# Designing a minibinder for a Thermodesulfobium adhesin E-like protein

Target sequence: MEDRWFLGVATEDEDYFIDTRSIQEENGFLEVIIKEVLKTESAKNRELEFIESKINKKVNLDHSLWKWRFNPKNMTYTILSIGYFDSDGKLLLNLKSDESDLHWEEIEPETAAENIFEAVKDVMQNKPERGL

Starting binder sequence: MKDKNFKGLTEEQFIKLFRELEELPREEFKELLRRLLRELAKQGKGEFYPVGNIFKFVTPDGAIYFIDLEEEPKEKLDKAIEIVEKVFAEQ

Predicted structure:
């Protein structure tokens, strides 16, 4: 059985899973979907407060899906979108970047961005051997 | 791009600059706020994740903050100042 969700970053408050089936290489960029799962009440409360203020109702947050784009030529990244979901998979809130106004951040050492980027590269190196 | 004189800012300097942003036109406000939060992250004081009009900032101890660029300037600046006070209080 193939592991679709690879745990790429784990902190006390959060887990970040890489959707290994979402990895794409387009026009020199690497794109991937990352699932964020919050583990503590303090982290959940901050995100819930934000979400509930946007949609004006009480909800239960289960996870979010982030679409990341990496530029390996200059070691930068940008976040294209974040979708927030409840436990039934209902989309609660969707944040999207404007393609005409993308802002690129440097992949800094010892950050979640670096760990995610390295994990994506590791998955790509092993893709031809999937199903062994 | 000529990002100058944001390097090495102290807590007091960040707060002063954020307060000066309140008087700026909307687009200049957004750009300078982005640059200041990016500089804070480059100093190792957290991770900055801008997504469209939403700025997410995660402090080194895992606190999560959101700034919505469509909010009133005072609301945005209060949150930015809270972030700075939080990350500089961590010693």
């Amino acid at each position: 059985m193939e592991d679709r969700w690879f745990l790429g970053v784990a902190t006390e408050d959060e887990d970040y899973f890489i959707d290994t089936r979402s990895i794409q290489e387009e026009n020199g960029f690497l794109e991937v979907i990352i699932k964020e799962v919050l583990k503590t009440e303090s982290a959940k409360n901050r995100e819930l407060e934000f979400i509930e203020s946007k949609i004006n109702k009480k909800v239960n947050l289960d996870h979010s899906l982030w679409k990341w784009r990496f530029n390996p030529k200059n070691m930068t990244y940008t976040i294209l979108s974040i979708g927030y979901f409840d436990s039934d998979g209902k989309l609660l809130l969707n944040l999207k970047s404007d393609e005409s106004d993308l802002h690129w951040e440097e992949i800094e050492p010892e950050t979640a961005a670096e760990n995610i980027f390295e994990a994506v590269k590791d998955v790509m190196q092993n893709k031809p051997e999937r199903g062994l | 791009m000529k990002d100058k004189n944001f390097k090495g800012l102290t807590e007091e300097q960040f707060i002063k600059l954020f307060r000066e942003l309140e008087e700026l036109p909307r687009e200049e406000f957004k750009e300078l706020l982005r640059r200041l939060l990016r500089e804070l992250a480059k100093q190792g004081k957290g991770e900055f994740y801008p997504v469209g009009n939403i700025f997410k900032f995660v402090t080194p101890d895992g606190a999560i903050y959101f700034i919505d660029l469509e909010e009133e300037p005072k609301e945005k600046l209060d949150k930015a100042i809270e972030i700075v006070e939080k990350v500089f209080a961590e010693q």

The target is a surface-adhesin protein E-like domain-containing protein from Thermodesulfobium. Its site combines a strand surface rich in nonpolar residues (W66, W68, I79, I82, L95), a helix (R46, E47, F50, K54) and a loop (H103, E105). The 91-residue binder meets it with three strands and its second helix. Every structure and binding effect here is computed, and none is measured.

Each candidate carries one or two binder mutations and is compared with the parent, the best design so far.

## The binder's three strands

The first candidate carries F48E and F66L. Binder F48, in strand 1, only grazes the target's Y77 and E105, while F66, in strand 3, rests on the target's F50. Is predicted binding up, down or flat?

Down. The modelled complex is too uncertain to read contacts from. Losing the aromatic rings may matter, as may adding an acid near the target's E105, but the mutations cannot be separated.

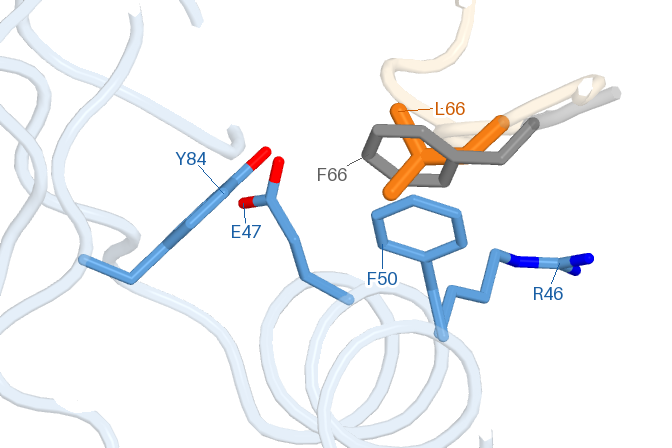
F66L near the target's R46, E47, F50 and Y84, with the old side chain gray, the new one orange and target residues blue. These views use one predicted model apiece and draw its polar contacts as dashes; some don't hold up in repeat predictions, and the text doesn't count them.

Binder P50 sits in strand 1, against the target's E105. Is P50I a predicted gain, a loss or neutral?

A large gain, and this candidate becomes the parent. I50 lies against the target's H103, while binder K42 loses its salt bridge to the target's E106. Proline lacks a backbone NH and fits poorly in most strands, so the β-branched isoleucine probably steadies this one.

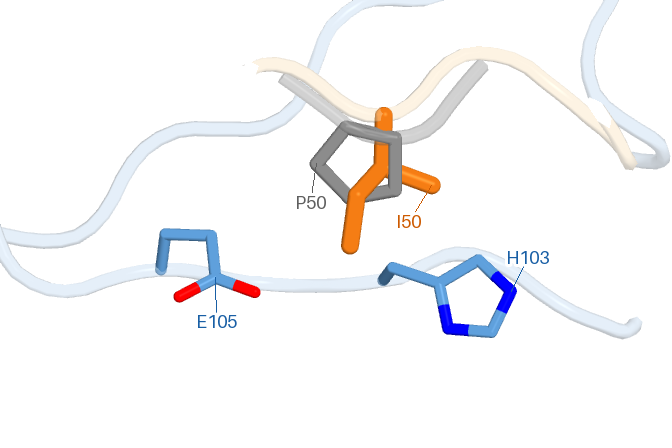
P50I beside the target's H103 and E105.

In strand 2, binder I54 touches the target's F50 and L95, and K56 lies on the target's W66 while forming salt bridges with its E36 and E47. Do I54L and K56M make a stronger or weaker predicted binder?

A weaker one. L54 keeps the target's F50 but loses L95. M56 touches the target's W66 and I82 but cannot pair with the acids. Binder E47 also loses a hydrogen bond to the target's A112 backbone and sits near its like-charged E14. Both poorer packing and lost charge pairing could contribute.

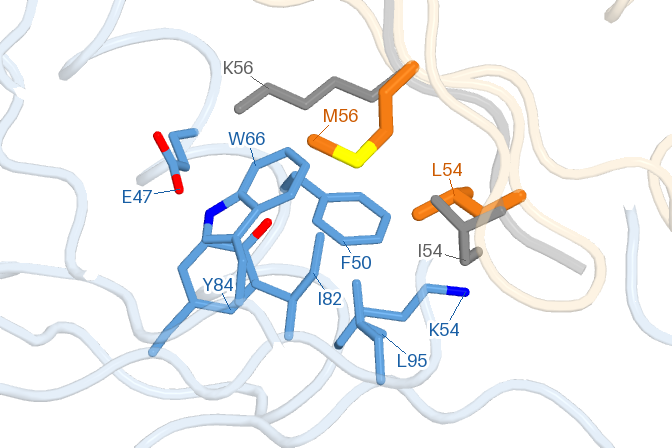
K56M and I54L among the target's E47, F50, W66, I82 and L95.

Binder E47, in strand 1, hydrogen-bonds to the target's A112 backbone, and K56 still pairs with the target's acids. Does modelled binding rise, fall or hold with E47N and K56V?

It falls sharply, and no reliable binding arrangement emerges. Both replacements are shorter and uncharged, so they may leave polar partners unsatisfied on two strands at once.

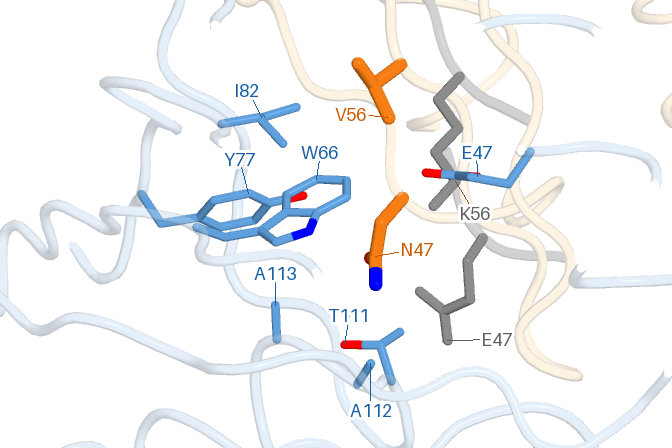
K56V and E47N near the target's E47, W66, T111 and A112.

## The binder's N-terminus and the target's H103 loop

Binder D3, in the N-terminal loop, makes no lasting contact with the target. Should D3G be expected to bring a gain, a loss or neither?

Neither, so the parent stays. G3 makes no lasting contact either, and extra flexibility away from the interface seems to matter little.

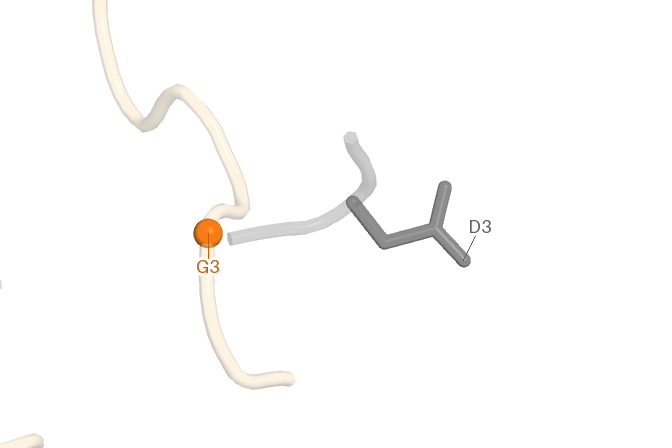
D3G, with the old binder laid onto the new pose and no target residue close enough to draw.

Binder I50 leans on the target's H103. Is the I50T candidate predicted to bind more strongly or more weakly than the parent?

About equally, and I50 is retained. T50 only brushes the target's I79, H103 and E105, while binder K42 gains contact with the target's E108. Threonine is also β-branched, which suggests that suiting the strand matters more here than a large nonpolar contact.

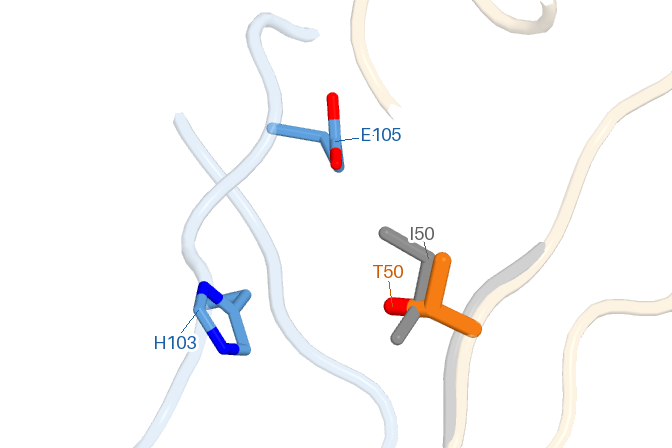
I50T beside the target's H103 and E105.

Binder R34, in helix 2, forms a salt bridge with the target's E105. Which way does predicted binding move when R34D accompanies I50T, at the position touching the target's H103?

Down. D34 hydrogen-bonds to the target's H103 and T50 touches it too, but the salt bridge is gone. Since I50T alone is about neutral, R34D is the likely cause, placing a negative charge by an acidic loop.

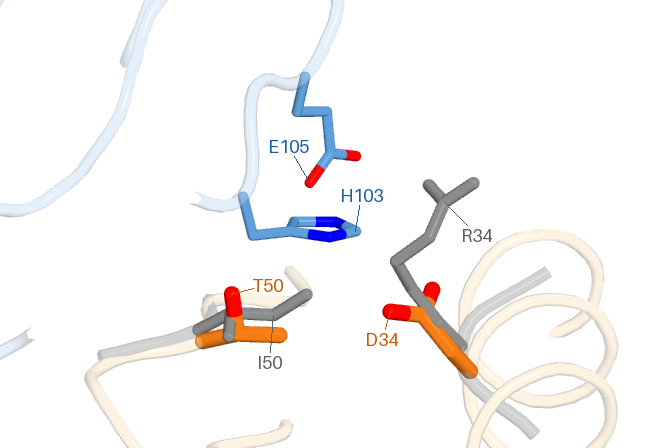
I50T and R34D near the target's H103 and E105.

Also in helix 2, binder K30 forms a salt bridge with the target's D101. Does K30S count as a computed gain, a loss or neutral?

Neutral, and it is not kept. S30 has no persistent partner on the target. A salt bridge at the rim may be worth little because water competes for both charges.

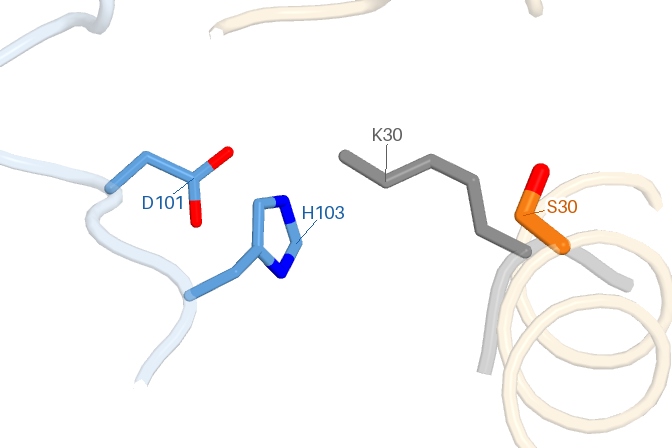
K30S near the target's D101 and H103.

## The target's nonpolar patch and adjoining helix

Binder V51, in strand 1, nestles among the target's I79, S81, I82, L95 and K96, while F66 touches the target's E47 and F50. Do V51L and F66R strengthen or weaken predicted binding?

They weaken it greatly, leaving the binder without a dependable modelled position. Leucine may fit the valine's pocket poorly, and arginine brings a positive charge near the target's R46. Either could be responsible.

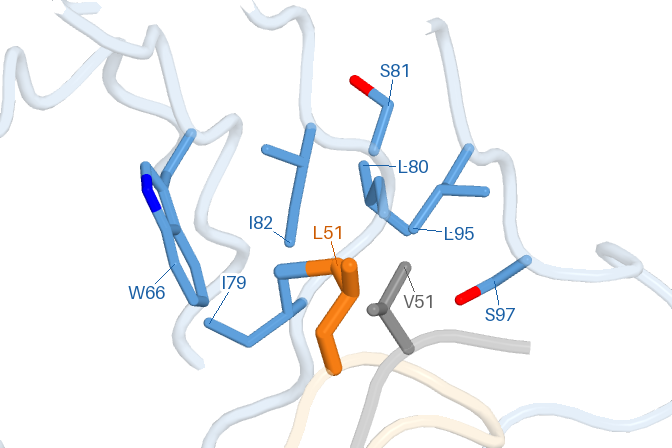
V51L among the target's W66, I79, S81, I82 and L95.

In strand 3, binder I64 lies along the target's A43, R46 and E47, and F66 meets the target's E47 and F50. With I64D and F66M, is expected binding up, down or flat?

Down. M66 still touches the target's F50, but D64 sits close to its E36 and E47, where repulsion is a plausible cost. Binder E47 again loses its bond to the target's A112 and approaches its E14.

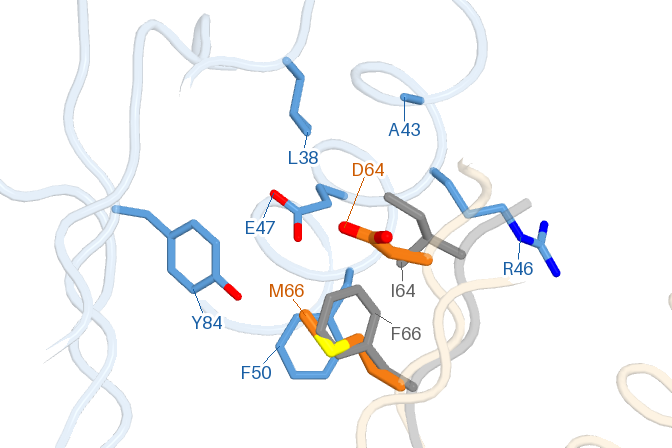
I64D and F66M facing the target's A43, R46, E47 and F50.

Neither binder G46, in a loop, nor A63, in strand 3, keeps in contact with the target. Are G46A and A63E together a predicted gain, a loss or neutral?

A gain, and both pass into the new parent. E63 forms a salt bridge with the target's R46. Binder K42 and E47 also gain contact with the target's E108 and T111, respectively. A46 remains out of contact but could stiffen its loop, so the new salt bridge cannot take sole credit.

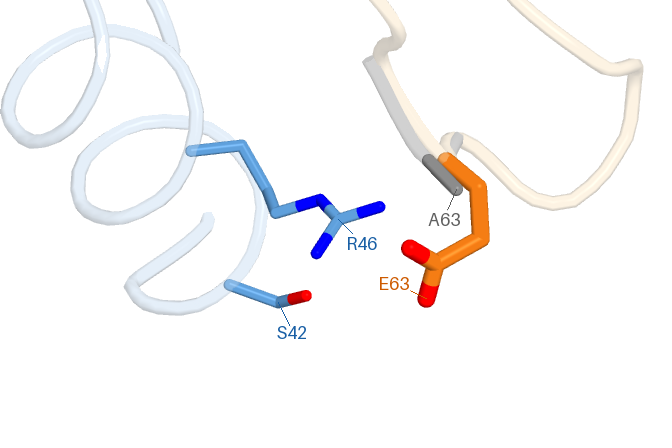
A63E beside the target's S42 and R46.

Binder K42, in helix 2, now forms a salt bridge with the target's E108, and V51 fills its pocket by the target's I79, I82 and L95. Do K42V and V51Q give a stronger or weaker modelled binder?

A much weaker one. V42 loses hold of the target. Q51 stays in the pocket and hydrogen-bonds to the target's S97, but loses S81 and K96. Binder I54 slips off the target's L95, while binder G62 and I64 gain contacts with the target's D13 and L38. These additions apparently cannot offset a lost salt bridge and an amide in nonpolar surroundings.

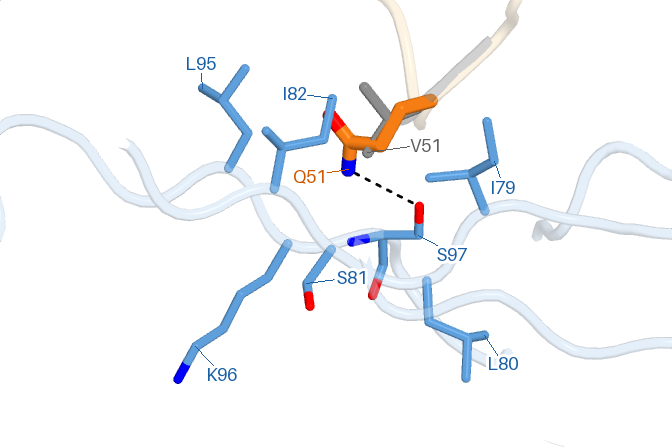
V51Q among the target's I79, I82, L95 and S97.

## The target's tryptophans and helix face

Binder Y49, in strand 1, lies against the target's W66, W68 and I79, and F66 against the target's E47 and F50. Where does predicted binding go with Y49D and F66M?

Far down. D49 no longer reaches the target's W68, M66 keeps only the target's F50, and binder K42 loses packing against the target's E108. A small acid probably suits the tryptophan surface poorly, though F66M may share the blame.

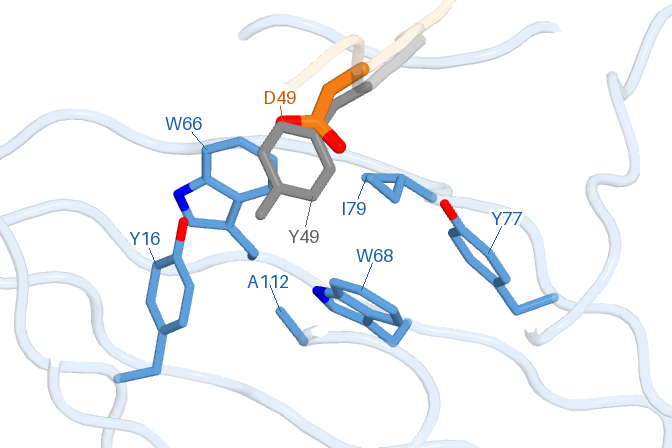
Y49D near the target's W66, W68 and I79.

Binder Y49 covers the same tryptophans, and E63 pairs with the target's R46. Do Y49V and E63D amount to a computed gain, a loss or neither?

A large loss. D63 preserves the salt bridge, but V49 misses the target's W68. Binder K42 loses packing against the target's E108, and binder E47 loses the target's T111 and its bond to A112. Both replacements of Y49 give up W68, suggesting that the ring's reach matters, although neither is tested alone.

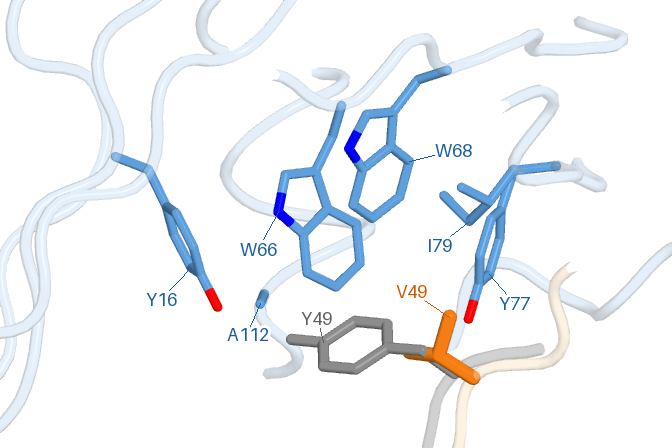
Y49V near the target's W66, W68 and I79.

Binder F66 touches the target's E47 and F50, whereas K76, in helix 3, has no regular partner on the target. Is the candidate with F66N and K76I a stronger or weaker predicted binder?

A stronger one, and it becomes the parent. N66 stays against the target's F50 and hydrogen-bonds to its E47, while I76 remains off the interface. Binder K56 gains a hydrogen bond to the target's Y84 but loses the E36 salt bridge. Binder I64 and Y65 gain contact with the target's L38 and R46, and binder K42 loses packing against the target's E108. A small amide may suit this partly polar spot, but K76I could also help through the binder's fold.

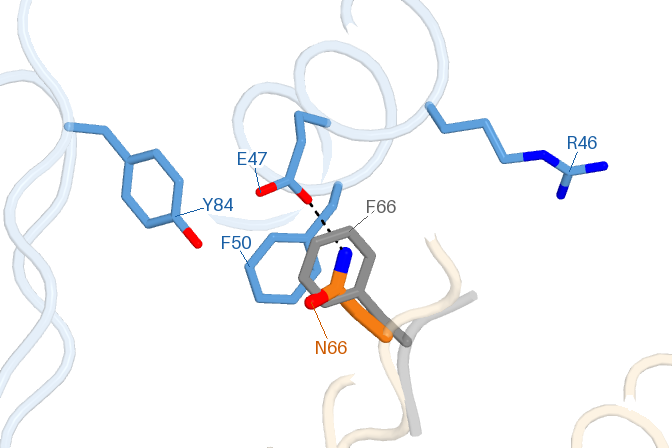
F66N beside the target's R46, E47, F50 and Y84.

## The pocket and its polar surroundings

Binder V51 occupies the pocket by the target's I79, I82 and L95, and K56 engages the target's E47, W66 and Y84. Is modelled binding up, down or flat after V51I and K56R?

Down. I51 keeps the valine's partners, and R56 keeps the lysine's while adding a salt bridge to the target's E36. Binder I64 loses the target's A43. The contacts do not readily explain the decline, though the extra bulk may shift the fit.

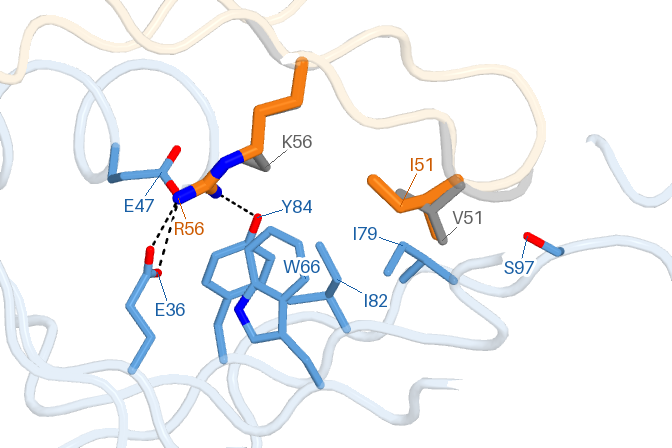
V51I and K56R near the target's E36, E47, W66, I79, I82 and Y84.

Binder G62, in strand 3, just skims the target's D13 and A43, while V51 sits in its pocket. Are V51N and G62I expected to be a gain, a loss or neutral?

A loss. N51 hydrogen-bonds to the target's S97 and I79 backbone but loses S81 and K96. I62 presses against the target's D13 and E14, and binder I64 loses the target's A43. The new bonds may not repay the cost of burying an amide, and isoleucine may be a poor neighbor for the acids.

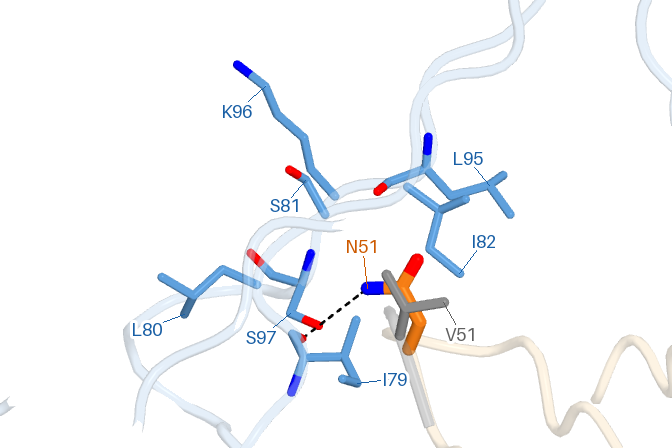
V51N among the target's I79, I82, L95 and S97.

In strand 3, binder Y65 rests on the target's R46, and D68 forms a salt bridge with the target's K54. Do Y65W and D68Q yield a stronger or weaker predicted binder?

Neither; it comes out about the same, and the parent stays. W65 still meets the target's R46, while Q68 touches the target's F50 and hydrogen-bonds to its K54. Binder E70 picks up a salt bridge with that lysine, but binder E63 and E82 lose links to the target's S42 and R46, respectively. These exchanges appear to cancel.

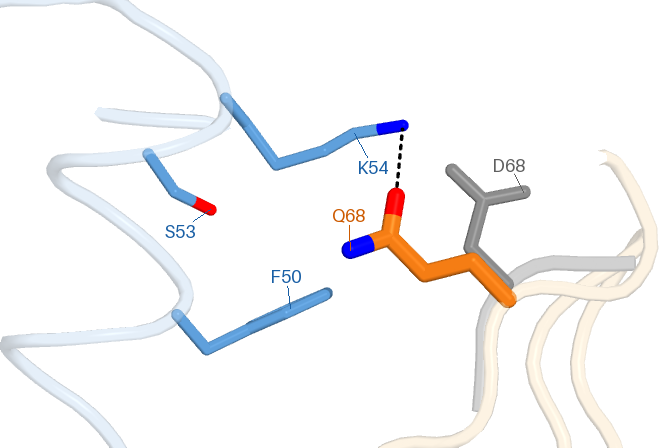
D68Q beside the target's F50, S53 and K54.

## What the target asks of a binder

The best design overall carries G46A, P50I, A63E, F66N and K76I. It is predicted to bind far better than the start, with a confidently modelled interface.

Final binder sequence: MKDKNFKGLTEEQFIKLFRELEELPREEFKELLRRLLRELAKQGKAEFYIVGNIFKFVTPDGEIYNIDLEEEPKEILDKAIEIVEKVFAEQ

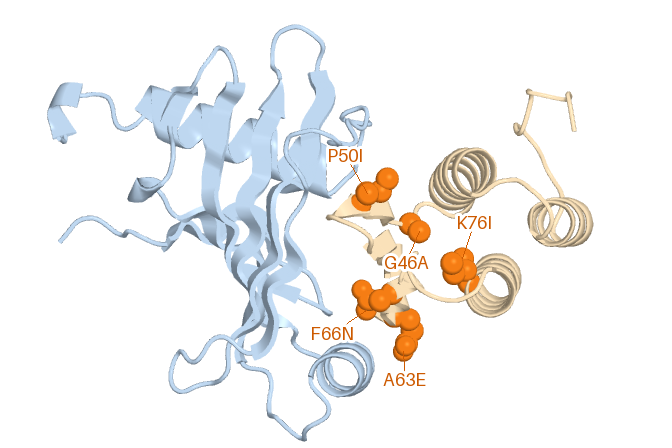
The whole final complex, with the target pale blue, the binder pale orange and side chains that differ from the start as orange spheres.

The predictions favor a nonpolar center built on binder strand 1: an aromatic residue at 49 reaching the target's W66 and W68, a β-branched residue at 50, and a compact valine at 51 by the target's I79, I82 and L95. Binder I54 and I64 extend that packing to the target's F50 and L38.

Around this center, they favor matched polar partners. Binder K56 meets the target's E47 and Y84, E63 its R46, N66 its E47, and binder E47 its A112 backbone. Positive residues on helix 2 suit the acidic loop bearing the target's E105 and E108. Binder positions 3, 30, 65 and 68 appear more forgiving.

The predictions argue against proline at binder position 50, acids at 34 or 64, small side chains at 49, and larger or polar ones at 51. Apart from position 50, these cautions rest on paired mutations, so each remains an inference.